# Designing an antibody around a helix arginine in a HalOD1 domain

An arginine stands at the end of an otherwise acidic helix in our target, a HalOD1 output domain-containing protein from Salinigranum. That helix, a strand and nearby loops form the site for an antibody Fv. The structures and binding effects described here are a prediction model's estimates, and none has been measured.

Target sequence: MADSDRHAVDGEPRQYSRDTTSPCSHAIVSAVATHLDCSPLDLEPLYLRVDPDALDALVDRQTGDTRTLSVSFGFAGCTVDADRHRIHVARDADTTLPDH

Starting antibody: VH: QVQLPESGPRLVKPSETLSLTCSVSGESITADGYAWTWIRQHPGKGLEWIGNIYQGGLRVYSPSLKTRLTISIDTSKNQFYLRLNSATAADTAVYYCARLKVTRLSRRNLNASIDVWGQGTTVTVSS VL: DIVMTQSPLSLPVTPGEPASISCRSSQSLLDSDGYNHLDWYLQKPGQSPQLLIYLASNRASGVPDRFSGSGSGTYFTLKISRVEAEDVGVYYCMQSYDYLFTFGQGTKVEIK

Structure prediction before any mutation:
Amino acid sequence: MADSDRHAVDGEPRQYSRDTTSPCSHAIVSAVATHLDCSPLDLEPLYLRVDPDALDALVDRQTGDTRTLSVSFGFAGCTVDADRHRIHVARDADTTLPDH
Amino acid sequence: QVQLPESGPRLVKPSETLSLTCSVSGESITADGYAWTWIRQHPGKGLEWIGNIYQGGLRVYSPSLKTRLTISIDTSKNQFYLRLNSATAADTAVYYCARLKVTRLSRRNLNASIDVWGQGTTVTVSS
Amino acid sequence: DIVMTQSPLSLPVTPGEPASISCRSSQSLLDSDGYNHLDWYLQKPGQSPQLLIYLASNRASGVPDRFSGSGSGTYFTLKISRVEAEDVGVYYCMQSYDYLFTFGQGTKVEIK
């Protein structure tokens, strides 16, 4: 079982589903680590970039409505867009990649 | 005394990008407990929130504008910016930059109130 | 979106008299700690808006104590105990409960 094939794509943006039973900040660290094919422990600490408690308060507040708050920020060389249900990750090094 | 002058082109053609700069003076844009926001006011109408940028570059956008909207910050220039792509006449408004006072009420709850406003700049989108 | 509805939209006042403005939200603004995420702003003629009241009932710095806010959940009131000529302008409520700020339509207060 070759794990490397799912990370051979040219840093293509990906969406990751999140379990709403965990804080958004924890889910983001996990999604970025998966995207970069590394351990969460290999990443820079999230708190050096954003306040994880503030991030959790903003994102995890959402209830009931079809309009869901999302946040966007840079972390670990990636652009992250996150809401209550999904985390979108794109590597910043891919900014020169043709959009085709 | 904190001041938030807005600057940028006052006339924008349809389909072009509306770009504004907010220059923060009297304090550092990185000062703890603050975030930064854009609000607009259409002619003869009320206030409409556009989006926020929090410490660390964390951005929250109005859902109605999100697909066209970029808010960014340059801490070395003590400035933050608004870009709104594909402008239409409906984007004609007075644009305000402003400071949010962000207060942690508990682990789960923040307050964010608009405690300092810029003077506003009128942007007209017209052929 | 949380819709904010103000009443009245126009409020002629006599100086020295009390005034009251109401604001309703399409859903509760009361958080799990008992805070109501409702602000009041005043835009005087030719000026930028200014914060009057935050968290439903707290006066912002420098705001005279003739202004008071009350209410909880979905219904909120701003009161001016004795209107002064300098209080004319457009009053807005704003919700920040979901961090996707929405304003009421505004209430224009003017001297009759």

HC and LC mark the antibody's heavy and light chains, each numbered sequentially instead of by an antibody scheme. At the start, CDR-H3 lies against the helix, CDR-H2 against the strand, and CDR-L3 beside the arginine, target R61, and the following loop. Each variant is built on the incumbent, the best design so far, and compared with it.

## The target's loop and strand

What does LC D98E, which lengthens an acidic side chain in CDR-L3, do? The variant is predicted to bind more weakly and is set aside. The aspartate's backbone hydrogen-bonds to target Q62, whereas the glutamate bonds to target T63. Elsewhere, HC R107 gains a salt bridge with target D53 and HC R59 stops packing on target S72. The charge is unchanged, so the extra length may disturb how the loop sits.

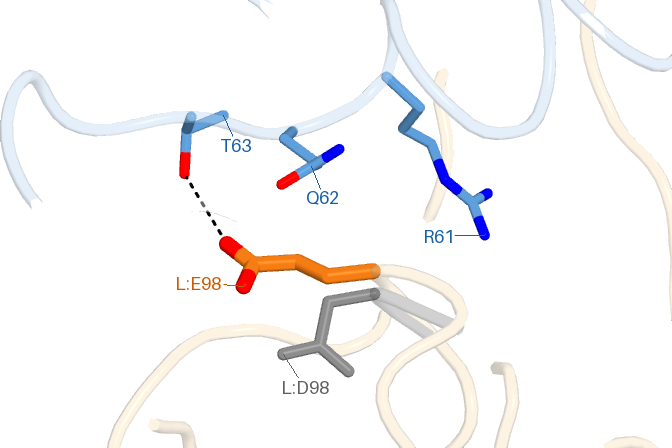
LC D98E near target R61, Q62 and T63, with the old side chain gray, the new one orange and the target's residues blue. In every panel, a dashed line is a polar contact in that particular model; the description keeps to bonds found in a majority of the models.

How do two larger side chains fare, HC G56I + LC L100Y, in CDR-H2 and CDR-L3? They underperform in silico, and the starting design stays. HC position 56 only grazes target R49 with either residue. LC L100 packs on target L69, and the tyrosine keeps that contact while also packing on and hydrogen-bonding to target R67. These added contacts do not explain the loss, and either mutation could be responsible.

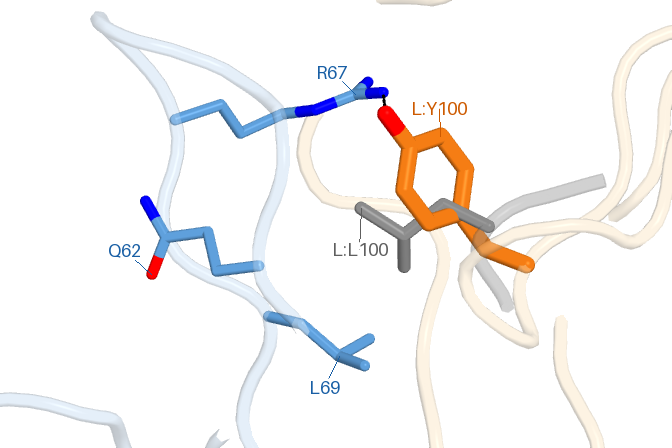
LC L100Y with target Q62, R67 and L69.

What happens when HC R59L replaces a charge in CDR-H2 with a hydrocarbon? Predicted binding is stronger, and this variant becomes the incumbent. Both residues pack on target S72 and make a backbone-to-backbone hydrogen bond with it. Only the arginine's additional bond to the S72 backbone disappears. Leucine favors an extended backbone and is easier to strip of water, which may suit it to lying along a strand.

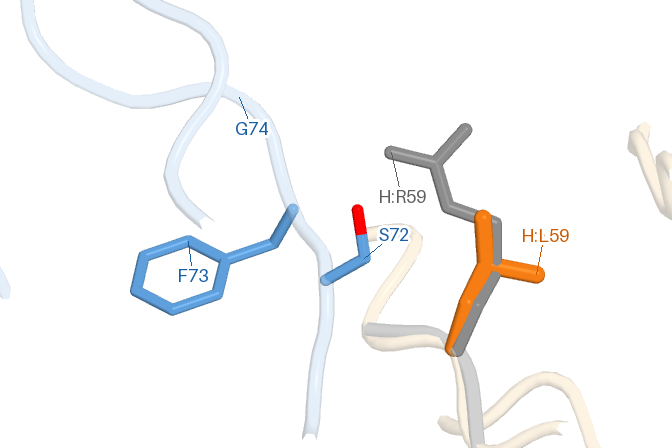
HC R59L beside target S72, F73 and G74.

## The helix and its borders

What follows from HC R107G, which removes a side chain from CDR-H3? The variant is predicted to bind far more weakly and is dropped. In the incumbent, the arginine forms a salt bridge with target D53. With glycine, no reliable placement of the antibody emerges. Losing the charge pair, loosening the loop, or both could be the cause.

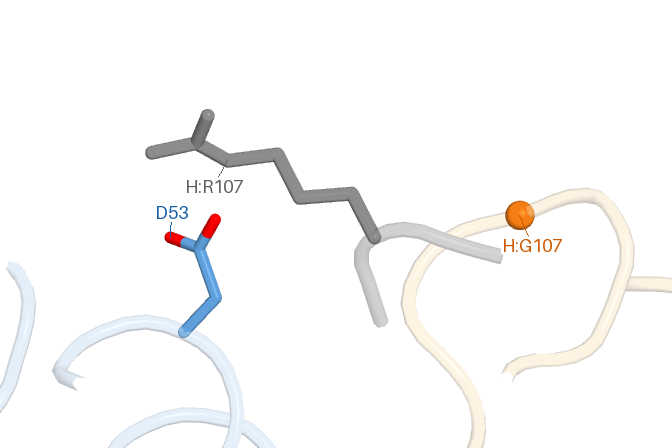
HC R107G near target D53, with the variant laid onto the earlier design's pose.

How does an acid fare further along CDR-H3, with HC L110E? Predicted binding is much weaker, so the leucine stays. It rests on target A54, A57 and L58, the helix's nonpolar face, while the glutamate variant has no trustworthy docked structure. A carboxylate would probably be costly to bury there, particularly on an already acidic helix.

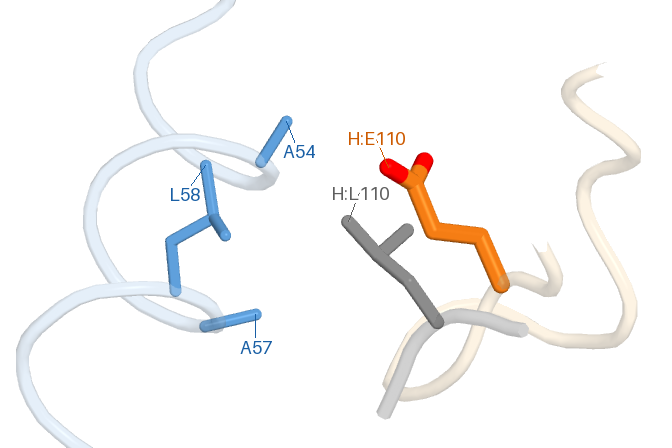
HC L110E with target A54, A57 and L58.

What does LC D98E do now that HC L59 is in place? It underperforms by a wide margin in silico and is discarded. The backbone hydrogen bond to target Q62 gives way to a bond with the backbone of target G64. The glutamate again finds a partner further along the target's loop, apparently a poor trade.

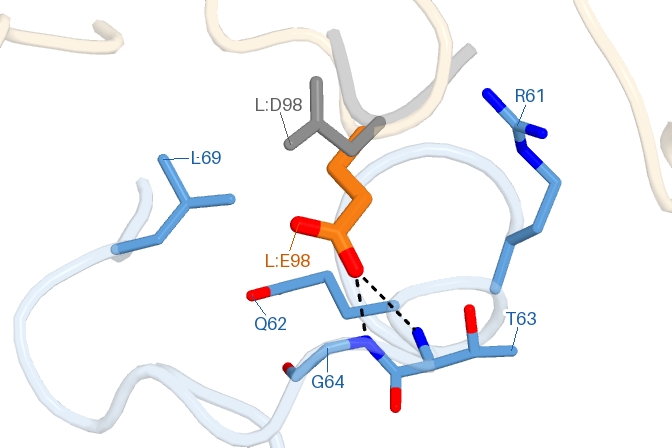
LC D98E among target R61, Q62, T63, G64 and L69.

What comes of HC R108L, an arginine-to-leucine swap in CDR-H3? This variant is predicted to bind far more weakly, leaving the incumbent in place. The arginine only brushes target A57 and R61, while the leucine packs on target D60. Other CDR-H3 residues gain helix contacts, but the salt bridges from HC R104 to target D51 and from HC K66 to target D81 vanish, as does HC L59's packing on target S72. Such scattered changes suggest that the whole antibody shifts.

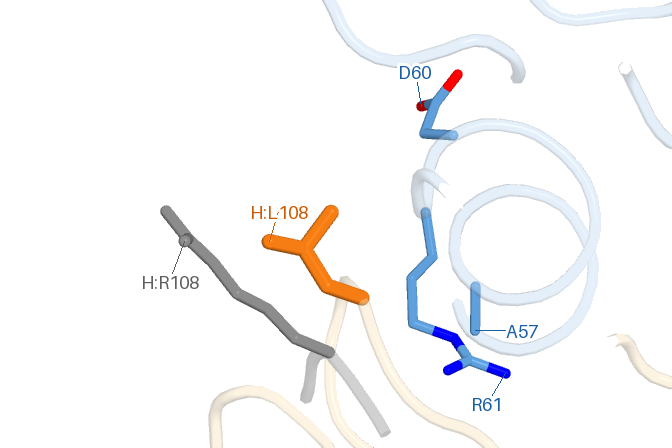
HC R108L near target A57, D60 and R61.

## Around target R61

How does the more hydrophobic pair HC K101L + LC H37F, in CDR-H3 and CDR-L1, compare? Predicted binding is weaker, and neither mutation is kept. HC position 101 has no lasting target contact before or after. The phenylalanine packs on target R61, which the histidine hardly reaches, and HC L58 gains packing on target L58. The contacts leave this loss unexplained.

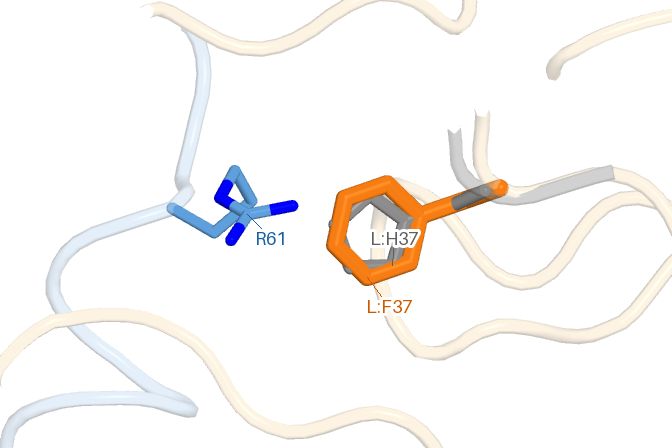
LC H37F beside target R61.

What if an asparagine and a tyrosine trade places, as HC N109Y + LC Y97N in CDR-H3 and CDR-L3? The variant underperforms in silico and is not carried forward. HC position 109 goes from hydrogen-bonding to target R61 to packing on it. LC position 97 does the reverse, while keeping its backbone bond. HC R104 also loses its salt bridge with target D51, and HC K66 comes near the like-charged target R86. The arrangement of partners around R61 may matter, though the two mutations cannot be judged separately.

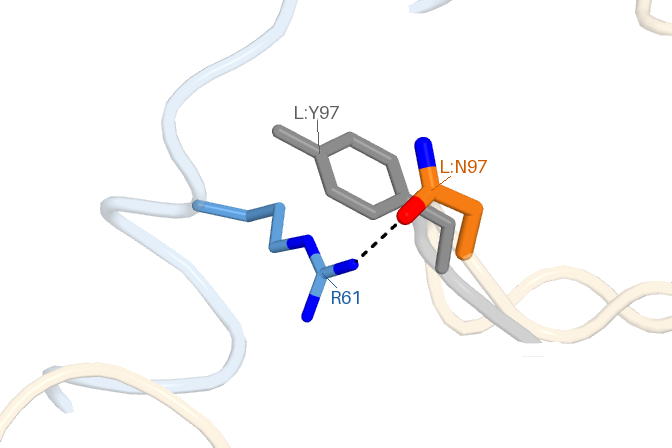
LC Y97N next to target R61.

What is the effect of HC Q55P + LC N58K + LC Y99F, spread over CDR-H2, CDR-L2 and CDR-L3? The variant is predicted to bind more tightly, and all three mutations enter the incumbent. The phenylalanine keeps the tyrosine's packing on target L58 and R61 but gives up its hydrogen bond to R61. The proline skims target R49 and V50, much as the glutamine skimmed V50, and LC position 58 remains without a steady contact. HC R108 gains a salt bridge with target D56. That bridge or a stiffer CDR-H2 might help, but no single mutation can take the credit.

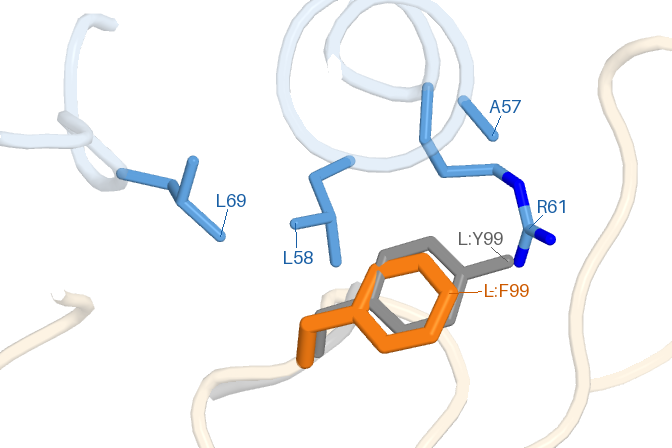
LC Y99F with target A57, L58, R61 and L69.

What about LC D98G + LC F99Y, which returns the tyrosine with a glycine beside it? Predicted binding is far weaker, and the incumbent holds. The tyrosine regains its hydrogen bond to target R61 and adds packing on target A57, while LC D31 forms a salt bridge with R61. However, HC L58 loses its packing on target L55, and HC R108 its bridge to target D56. LC D98 only grazes target Q62 and L69 in this incumbent, and the glycine grazes just L69. Glycine may loosen CDR-L3, although its effect is not isolated.

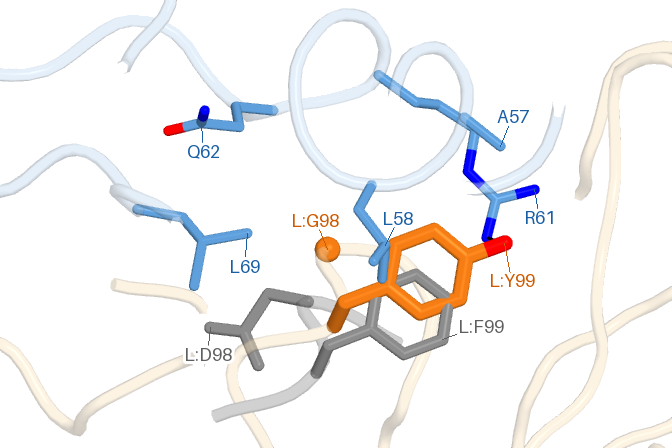
LC F99Y + LC D98G near target A57, L58, R61, Q62 and L69.

Where does HC R108L + LC Y97Q + LC F99M, across CDR-H3 and CDR-L3, leave the design? Predicted binding is about the same, so the incumbent is retained. The leucine still packs on target D56 but loses the arginine's salt bridge and its contact with target P23. The glutamine keeps the backbone bond to target R61 without the tyrosine's packing, and the methionine covers target L58 and R61 as the phenylalanine did. HC R108L was very costly alone, so its effect seems to depend on the surrounding sequence.

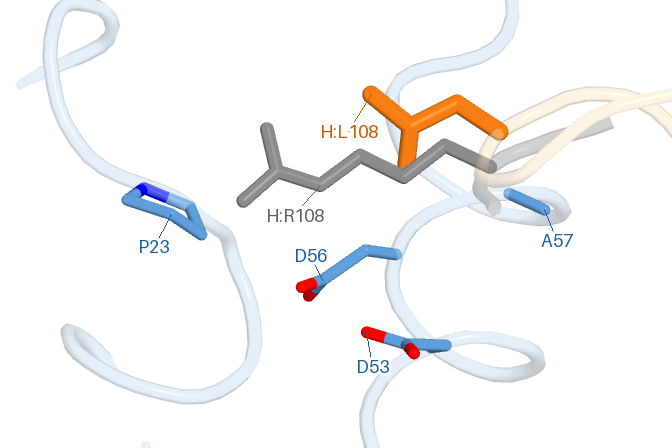
HC R108L with target P23, D53, D56 and A57.

## Across the strand, helix and loops

How does HC L59F + HC R104Y + HC R107L, in CDR-H2 and CDR-H3, perform? It underperforms badly in silico and is dropped. The phenylalanine preserves the leucine's contacts with target S72. The tyrosine replaces a salt bridge to target D51 with a hydrogen bond, and also packs on target D53 and bonds to the backbone of target A54. HC L107 scarcely reaches D53, losing that salt bridge too. Removing positive charge opposite these acids is a plausible cause, consistent with HC R107G but not isolated here.

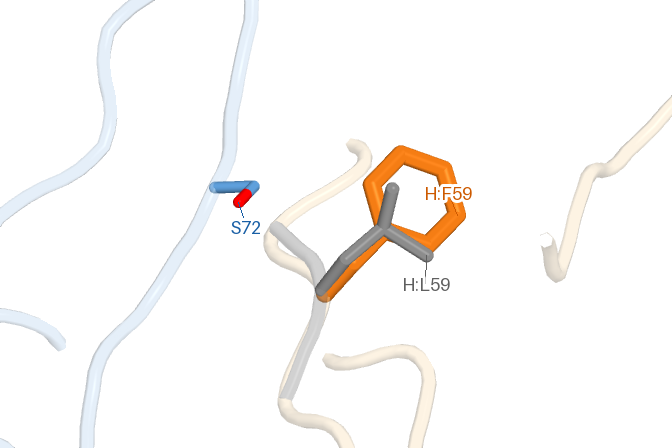
HC L59F beside target S72.

What does LC D98E do in this incumbent, with LC F99 next door? Predicted binding is much weaker, and the aspartate stays. Where the aspartate makes only glancing contacts, the glutamate packs on target Q62 and hydrogen-bonds to target T63, including its backbone. Meanwhile HC L58 loses target L55 and HC R108 loses its bridge to target D56, just as in the variant containing LC D98G. This suggests that the aspartate helps position the loop more than it grips the target.

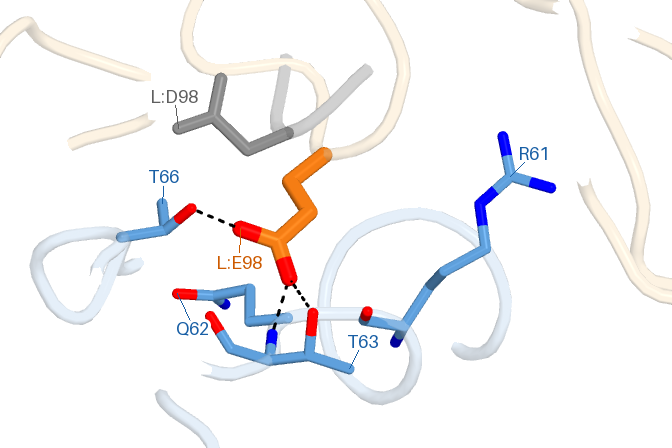
LC D98E near target R61, Q62, T63 and T66.

What results from enlarging small residues in CDR-H2 and CDR-H3, with HC G57E + HC A112I? The variant outperforms the incumbent in silico and replaces it. Like the glycine, the glutamate lightly touches target S72 and F73, and it also just reaches target R49. The isoleucine grazes target L58, whereas the alanine had no steady contact. Attraction to R49 or better filling near L58 could contribute, but contacts this faint settle neither.

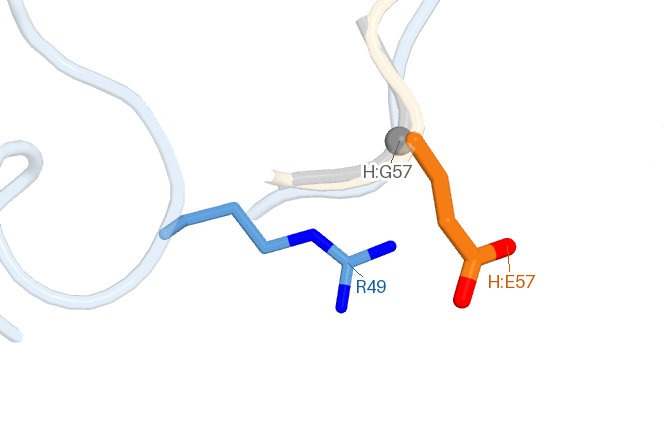
HC G57E near target R49.

## The whole interface

That variant is the best overall. It carries HC Q55P + HC G57E + HC R59L + HC A112I + LC N58K + LC Y99F and is predicted to bind far more tightly than the start, with a confidently modelled interface.

Final antibody: VH: QVQLPESGPRLVKPSETLSLTCSVSGESITADGYAWTWIRQHPGKGLEWIGNIYPGELLVYSPSLKTRLTISIDTSKNQFYLRLNSATAADTAVYYCARLKVTRLSRRNLNISIDVWGQGTTVTVSS VL: DIVMTQSPLSLPVTPGEPASISCRSSQSLLDSDGYNHLDWYLQKPGQSPQLLIYLASKRASGVPDRFSGSGSGTYFTLKISRVEAEDVGVYYCMQSYDFLFTFGQGTKVEIK

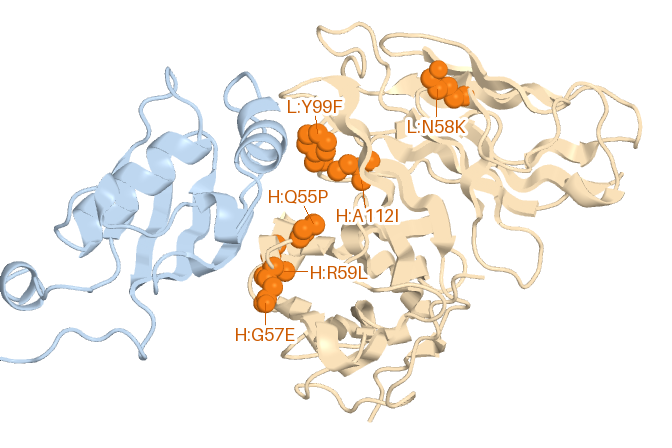
The final complex, with the target pale blue, the antibody pale orange and side chains that differ from the start as orange spheres.

The predictions favor a hydrophobic center. HC L110 covers target A54, A57 and L58, with HC Y54 and LC F99 also on target L58. HC L58 meets target L55, V71 and F73, while HC V60 and LC L100 meet target L69. Along the strand, HC position 59 pairs its backbone with target S72, and leucine is favored there over arginine.

Around this center, the models favor complementary charges: HC R104 opposite target D51, HC R107 against target D53, HC K66 with target D81, and LC D1 with target R67. HC R108 is best left as arginine, though leucine is tolerated in one combination. Target R61 takes hydrogen bonds from HC N109 and the LC Y97 backbone, plus packing from LC Y97 and LC F99, with no apparent need for a hydroxyl at LC position 99.

The predictions argue against an acid at HC position 110, stripping the arginines that face target D51 and D53, and replacing LC D98, especially with glutamate. They also caution against judging a mutation by the contacts it adds, since several variants gain local contacts yet have weaker predicted binding.